# Nanobody swaps against a putative transcriptional regulator from Synechococcus

The target was a putative transcriptional regulator from Synechococcus: MKLDDLVTFKMLRQKVGISQERLGELLGVTRQTVSEWENGKSMPTLNPVEMQRLCQILNCTLPELVEALENIKRIHRQ

The starting nanobody, numbered sequentially like the target, was: QVQLQESGGGLVQAGGSLRLSCAASGQTSSIFYVGWFRQAPGKEREFVALILWGGGDTYYADSVQGRFTISRDNAETTVYLQMNSLKPEDTAVYYCAAKLLSSSGRVFSELYWGQGTQVTVSS

The predicted pose of the binder on its target:
Amino acid sequence: MKLDDLVTFKMLRQKVGISQERLGELLGVTRQTVSEWENGKSMPTLNPVEMQRLCQILNCTLPELVEALENIKRIHRQ
Amino acid sequence: QVQLQESGGGLVQAGGSLRLSCAASGQTSSIFYVGWFRQAPGKEREFVALILWGGGDTYYADSVQGRFTISRDNAETTVYLQMNSLKPEDTAVYYCAAKLLSSSGRVFSELYWGQGTQVTVSS
Repeated sequence: MKLDDLVTFKMLRQKVGISQERLGELLGVTRQTVSEWENGKSMPTLNPVEMQRLCQILNCTLPELVEALENIKRIHRQ
Repeated sequence: QVQLQESGGGLVQAGGSLRLSCAASGQTSSIFYVGWFRQAPGKEREFVALILWGGGDTYYADSVQGRFTISRDNAETTVYLQMNSLKPEDTAVYYCAAKLLSSSGRVFSELYWGQGTQVTVSS
């Protein structure tokens, strides 16, 4: 991993200023599910339309989203 | 663009403390986060801590959790790294770096680096 890729899924959500609960509402999942994505306990298993919507909500590309989900294990330990 | 200048490095005994500063200037409204990184001789540069510009959430490497604190002065664009309970293995050049956002809210892929400040912890 390159150091300049230190952006996590939680950071993308925080960037756009929405809560876990609000993101869940927008995607049709629970706040707990969003929390599990952010903590690395589960991976989003969304269909292509839903995945595009997630990227639009977070204002990122799919490669950026994938990298952000992989980065959780490296720096999100608080 | 954004310019970063580190200060506060030096020589300290094990168990001691130092506070590093990272002064950011230029288009600081584009900052997504500022982080501290370090590189010990013969090792790869590694993440230490970062602070989000919006909201102020902080993240730490496991090796410094509970000993180091990253903070920011909201009135100024200076980021601090308070380093307590220092160990010889903390000896490194410490760099601050910024991750930036575009005007449309996209994250730039590159980190923008400062010049570095030496921290030496003797036993």

Every structure and effect on binding reported here came from computation, not experiment.

## S109→R

The S109→R mutant, in CDR3, was predicted to bind better than the starting design. Serine had only grazed target D4, whereas arginine formed salt bridges with target D5 and E67. Its length and positive charge probably suited this acidic patch, and the mutant became the incumbent.

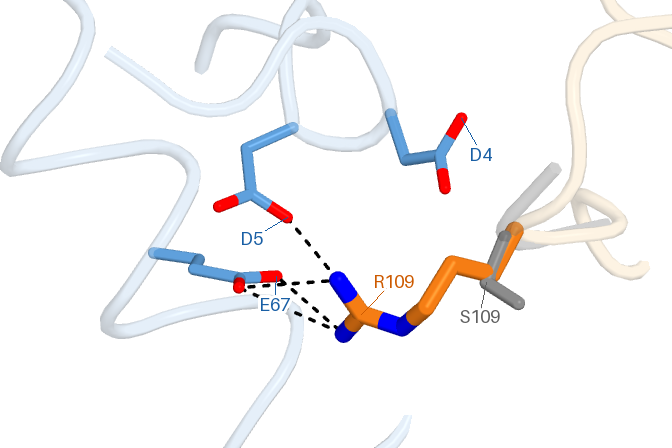
S109→R with target D4, D5 and E67, showing the old side chain in gray, the new in orange and target residues in blue. In every panel, a dashed line is a polar contact in that particular model; the text counts only contacts that most of the models share.

## F32→L, S104→T and V107→L

Combining F32→L in CDR1 with S104→T and V107→L in CDR3 gave a mutant that ranked far worse. In the incumbent, F32 lay against target V7, M11 and K15, V107 touched target K15, and the S104 backbone hydrogen-bonded to target N59. The mutant could not be placed reliably, and no single swap could be blamed.

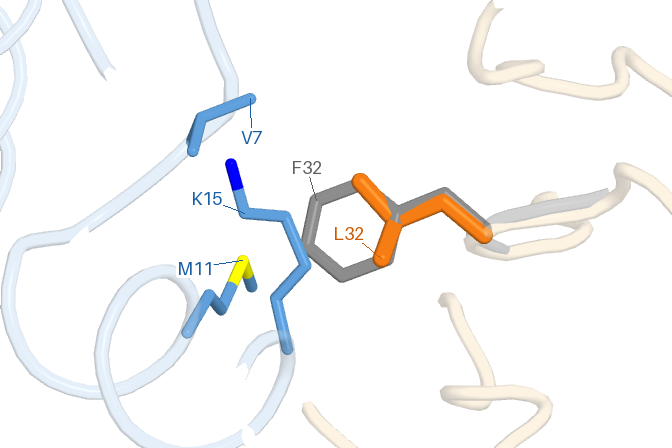
F32→L laid onto the incumbent's pose, with target V7, M11 and K15.

## V107→S

V107→S scored below the incumbent. Valine had rested on target K15, but serine only brushed target K15 and N59. Binder F32 and F37 also lost hydrophobic contacts while gaining polar neighbours. A small hydroxyl side chain was probably a poor partner for the lysine's hydrocarbon stem.

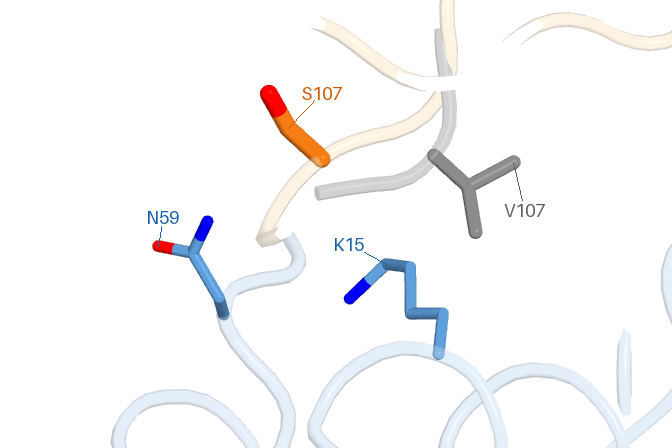
V107→S with target K15 and N59, the old binder laid onto the new pose.

## S104→T

On its own, S104→T ranked about level with the incumbent and was not kept. Both residues hydrogen-bonded to target N59 through the backbone, which may explain why an extra methyl group mattered little.

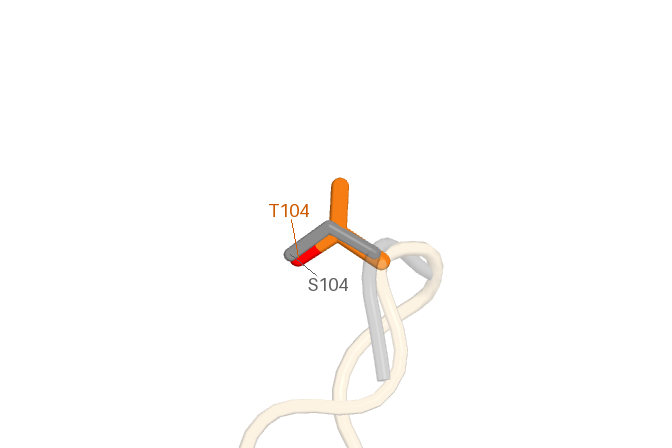
S104→T, with no target residue near enough to draw.

## F32→G

The F32→G mutant was predicted to bind far worse and yielded no dependable pose. Glycine removed the ring that had covered target V7, M11 and K15. Lost hydrophobic packing was a likely cause, perhaps compounded by a more flexible CDR1.

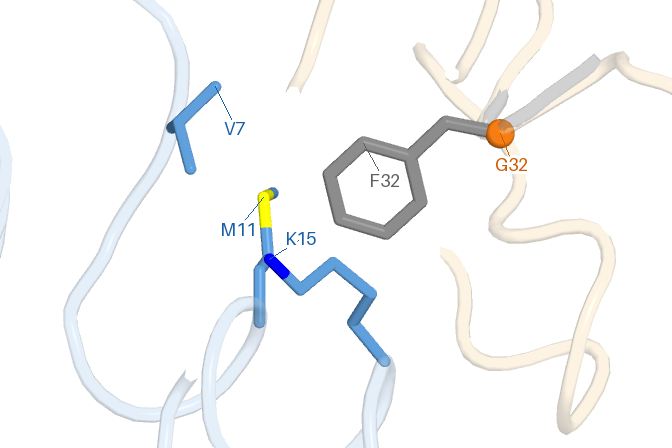
F32→G laid onto the incumbent's pose, with target V7, M11 and K15.

## T58→Y

In CDR2, T58→Y left predicted affinity essentially unchanged, and the incumbent stayed. A backbone-to-backbone hydrogen bond with target Q78 persisted, and the larger side chain added no contact.

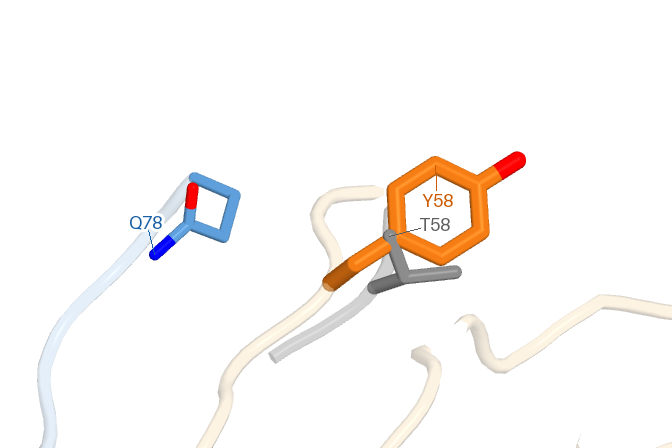
T58→Y with target Q78.

## D57→T, L101→D and G105→H

Together, D57→T in CDR2 and L101→D and G105→H in CDR3 were expected to reduce affinity sharply. Binder D57 had made a hydrogen bond to target Q14 and a salt bridge to target R77. L101 had leaned on target K15, and the G105 backbone had hydrogen-bonded to target K15 and N59. Any of these could have been disrupted, but the mutant's pose was too uncertain to tell.

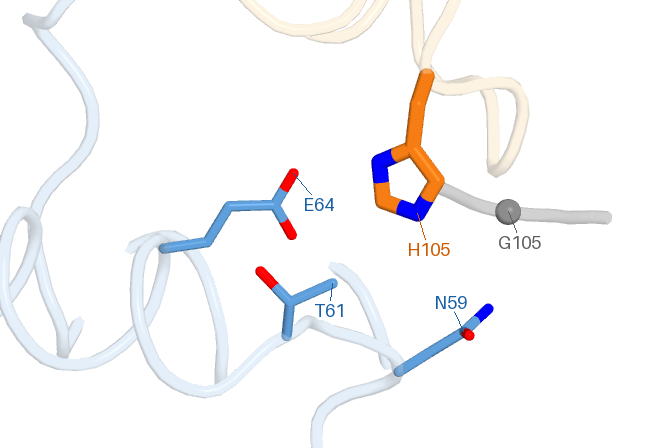
G105→H laid onto the incumbent's pose, with target N59, T61 and E64.

## G105→S

The single swap G105→S ranked worse. The backbone kept its hydrogen bond to target N59 but lost the one to target K15. The pose shifted, with binder F37 leaving target L3 and L6 for D4, and a new salt bridge from binder R45 to target D4 evidently did not compensate. Glycine may have allowed a loop shape that residues with side chains adopt less easily.

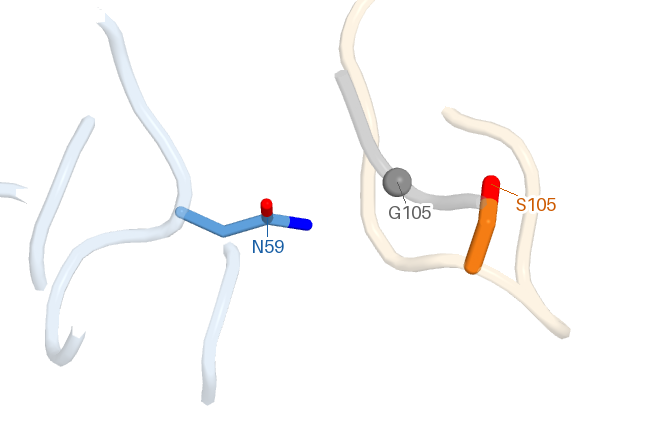
G105→S with target N59.

## F32→L, L52→T and V107→L

A mutant carrying F32→L, V107→L and the CDR2 swap L52→T scored above the incumbent and replaced it, with S109→R retained. Where valine had touched only target K15, L107 also reached target V7 and E64. L32 kept target V7 and M11 but gave up K15, while T52 kept target M11 but gave up Q14. Elsewhere, binder Y33 gained contacts with target V7 and the D4 backbone, and binder D57 lost its hydrogen bond to target Q14.

The longer L107 may have made up for the smaller L32. However, both leucines had been in an earlier mutant that ranked far worse, so their effect appeared to depend on context.

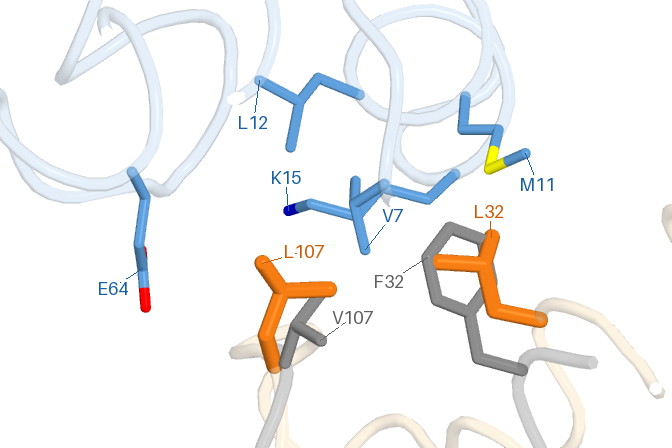
V107→L and F32→L with target V7, M11, L12, K15 and E64.

## S104→T

Applied to the new incumbent, S104→T again scored about the same and was not kept. The backbone hydrogen bond to target N59 remained.

This mutant differed from the far worse F32→L, S104→T and V107→L mutant only by L52→T. Threonine at binder position 52 therefore mattered greatly in this background. Its smaller size may have eased crowding near target M11 and Q14, although the contacts did not establish that.

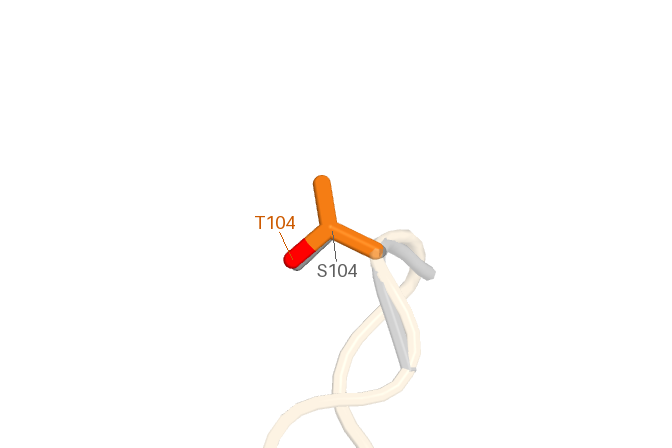
S104→T, with no target residue within drawing range.

## E110→D

Shortening a CDR3 acid with E110→D made no appreciable difference to the ranking, and glutamate stayed. E110 had formed a salt bridge with target K2, whereas aspartate found no lasting partner. That bridge apparently contributed little.

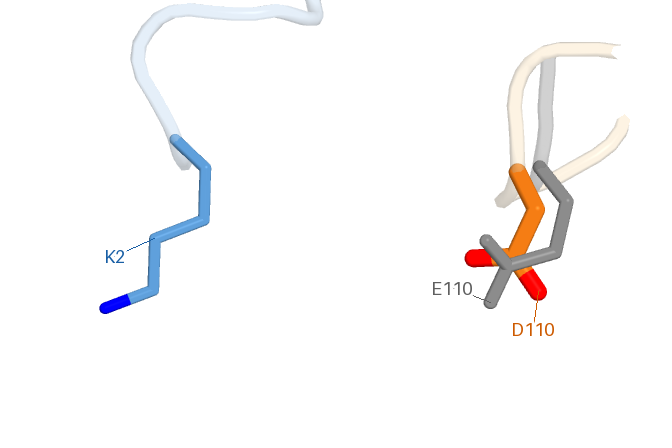
E110→D with target K2.

## D57→Y

D57→Y scored far below the incumbent. By this stage, binder D57 formed salt bridges with target K10 and R77. Tyrosine removed the charge and added bulk, and no reliable complex emerged, suggesting that this basic patch favored an acidic partner.

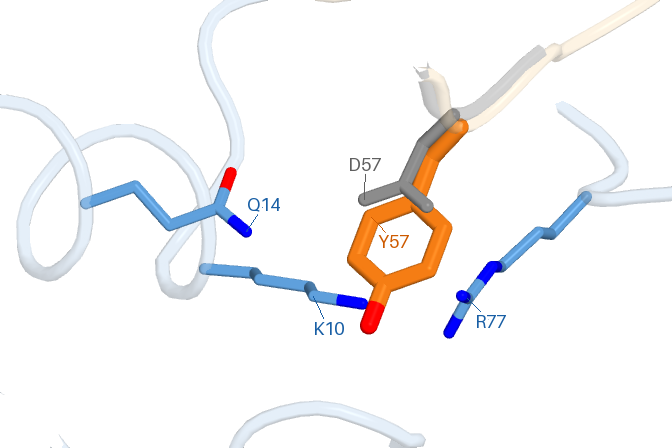
D57→Y laid onto the incumbent's pose, with target K10, Q14 and R77.

## Y59→R

The CDR2 swap Y59→R was expected to reduce affinity greatly. Tyrosine had nestled among target T8, M11, I75, H76 and R77, while the mutant had no trustworthy pose. Arginine probably could not reproduce the ring's broad packing, and target R77 may have repelled it.

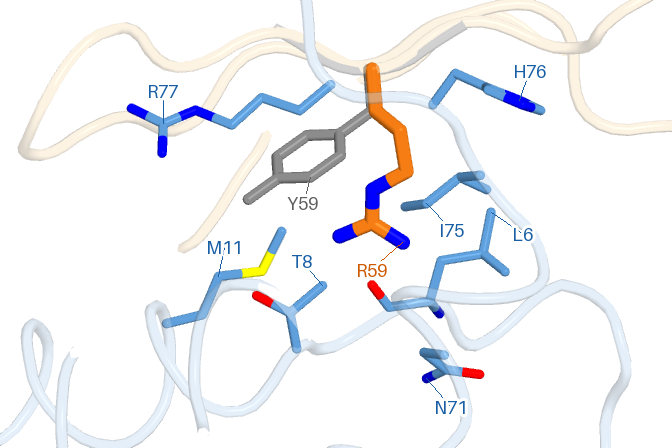
Y59→R laid onto the incumbent's pose, with target L6, T8, M11, N71, I75, H76 and R77.

## D57→G

With D57→G, the nanobody ranked far worse. The salt bridges to target K10 and R77 vanished, and glycine made no stable contact in their place. Binder Y33 also lost its hold on target V7 and the D4 backbone. Since both a bulky and a minimal replacement fared badly, the missing carboxylate was a likelier common cause than crowding.

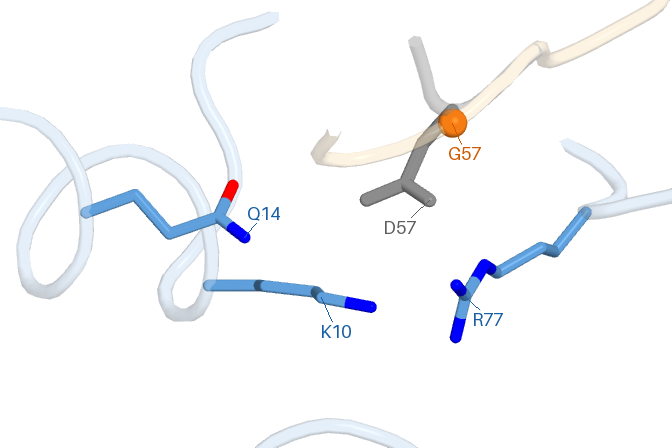
D57→G with target K10, Q14 and R77.

## D57→E, R106→Y and R109→M

The mutant joining D57→E with the CDR3 swaps R106→Y and R109→M was predicted to bind far worse. In the incumbent, D57 paired with target K10 and R77, R106 lay against target N59 and C60, and R109 now sat near the like-charged target K2. The mutant's placement was unreliable. Glutamate kept the charge but may have been too long, though either arginine swap could equally have been responsible.

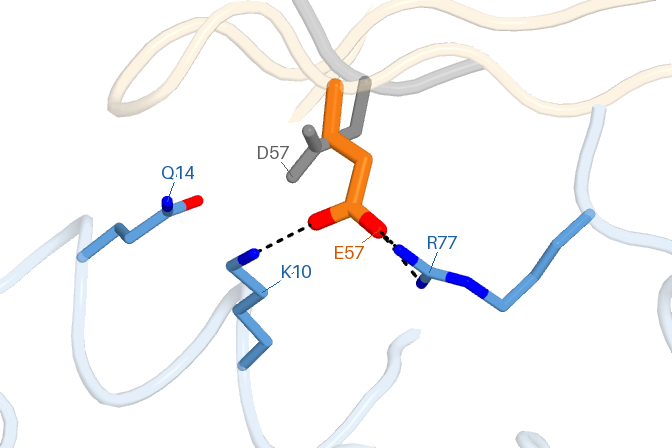
D57→E with target K10, Q14 and R77.

## F108→V

F108→V, in CDR3, ranked better and became the incumbent. Neither side chain touched the target consistently, so direct contacts did not explain the gain. Neighbouring binder L107 newly reached target L12, hinting that the loop had settled differently. The mutant improved despite losing the hydrogen bond from binder Y33 to target D4 and the salt bridge from binder E110 to target K2.

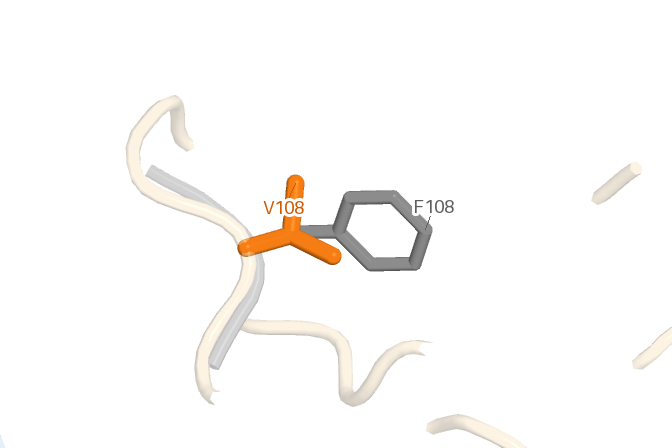
F108→V, with no target residue close enough to show.

## The final design and the target's preferences

The best design carried F32→L, L52→T, V107→L, F108→V and S109→R, and was predicted to bind far better than the start, with a confidently modelled interface. Its sequence was: QVQLQESGGGLVQAGGSLRLSCAASGQTSSILYVGWFRQAPGKEREFVALITWGGGDTYYADSVQGRFTISRDNAETTVYLQMNSLKPEDTAVYYCAAKLLSSSGRLVRELYWGQGTQVTVSS

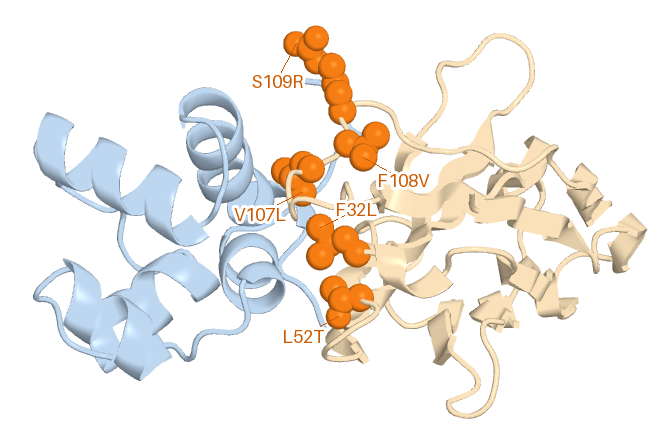
The final complex, with the target in pale blue, the binder in pale orange and side chains that differ from the start as orange spheres.

The predictions favored hydrophobic cover over target L6, V7, M11, L12 and the stem of K15. Binder L32, Y33, F37, F47, L50, L101 and L107 supplied it, while aromatic Y59 spanned target M11, I75 and H76. The leucine pair at binder positions 32 and 107 was favored with threonine at 52, but not with leucine there.

Among polar features, the predictions favored aspartate at binder 57, facing target K10, and glycine at binder 105, whose backbone bonded to target K15 and N59. Arginine at 109 helped when introduced, although its salt bridges did not persist, and valine at 108 seemed to help indirectly. Binder positions 58, 104 and 110 tolerated the swaps tried without benefit. The predictions argued against glycine at binder 32, serine at 105 or 107, arginine at 59, and removing the charge at 57.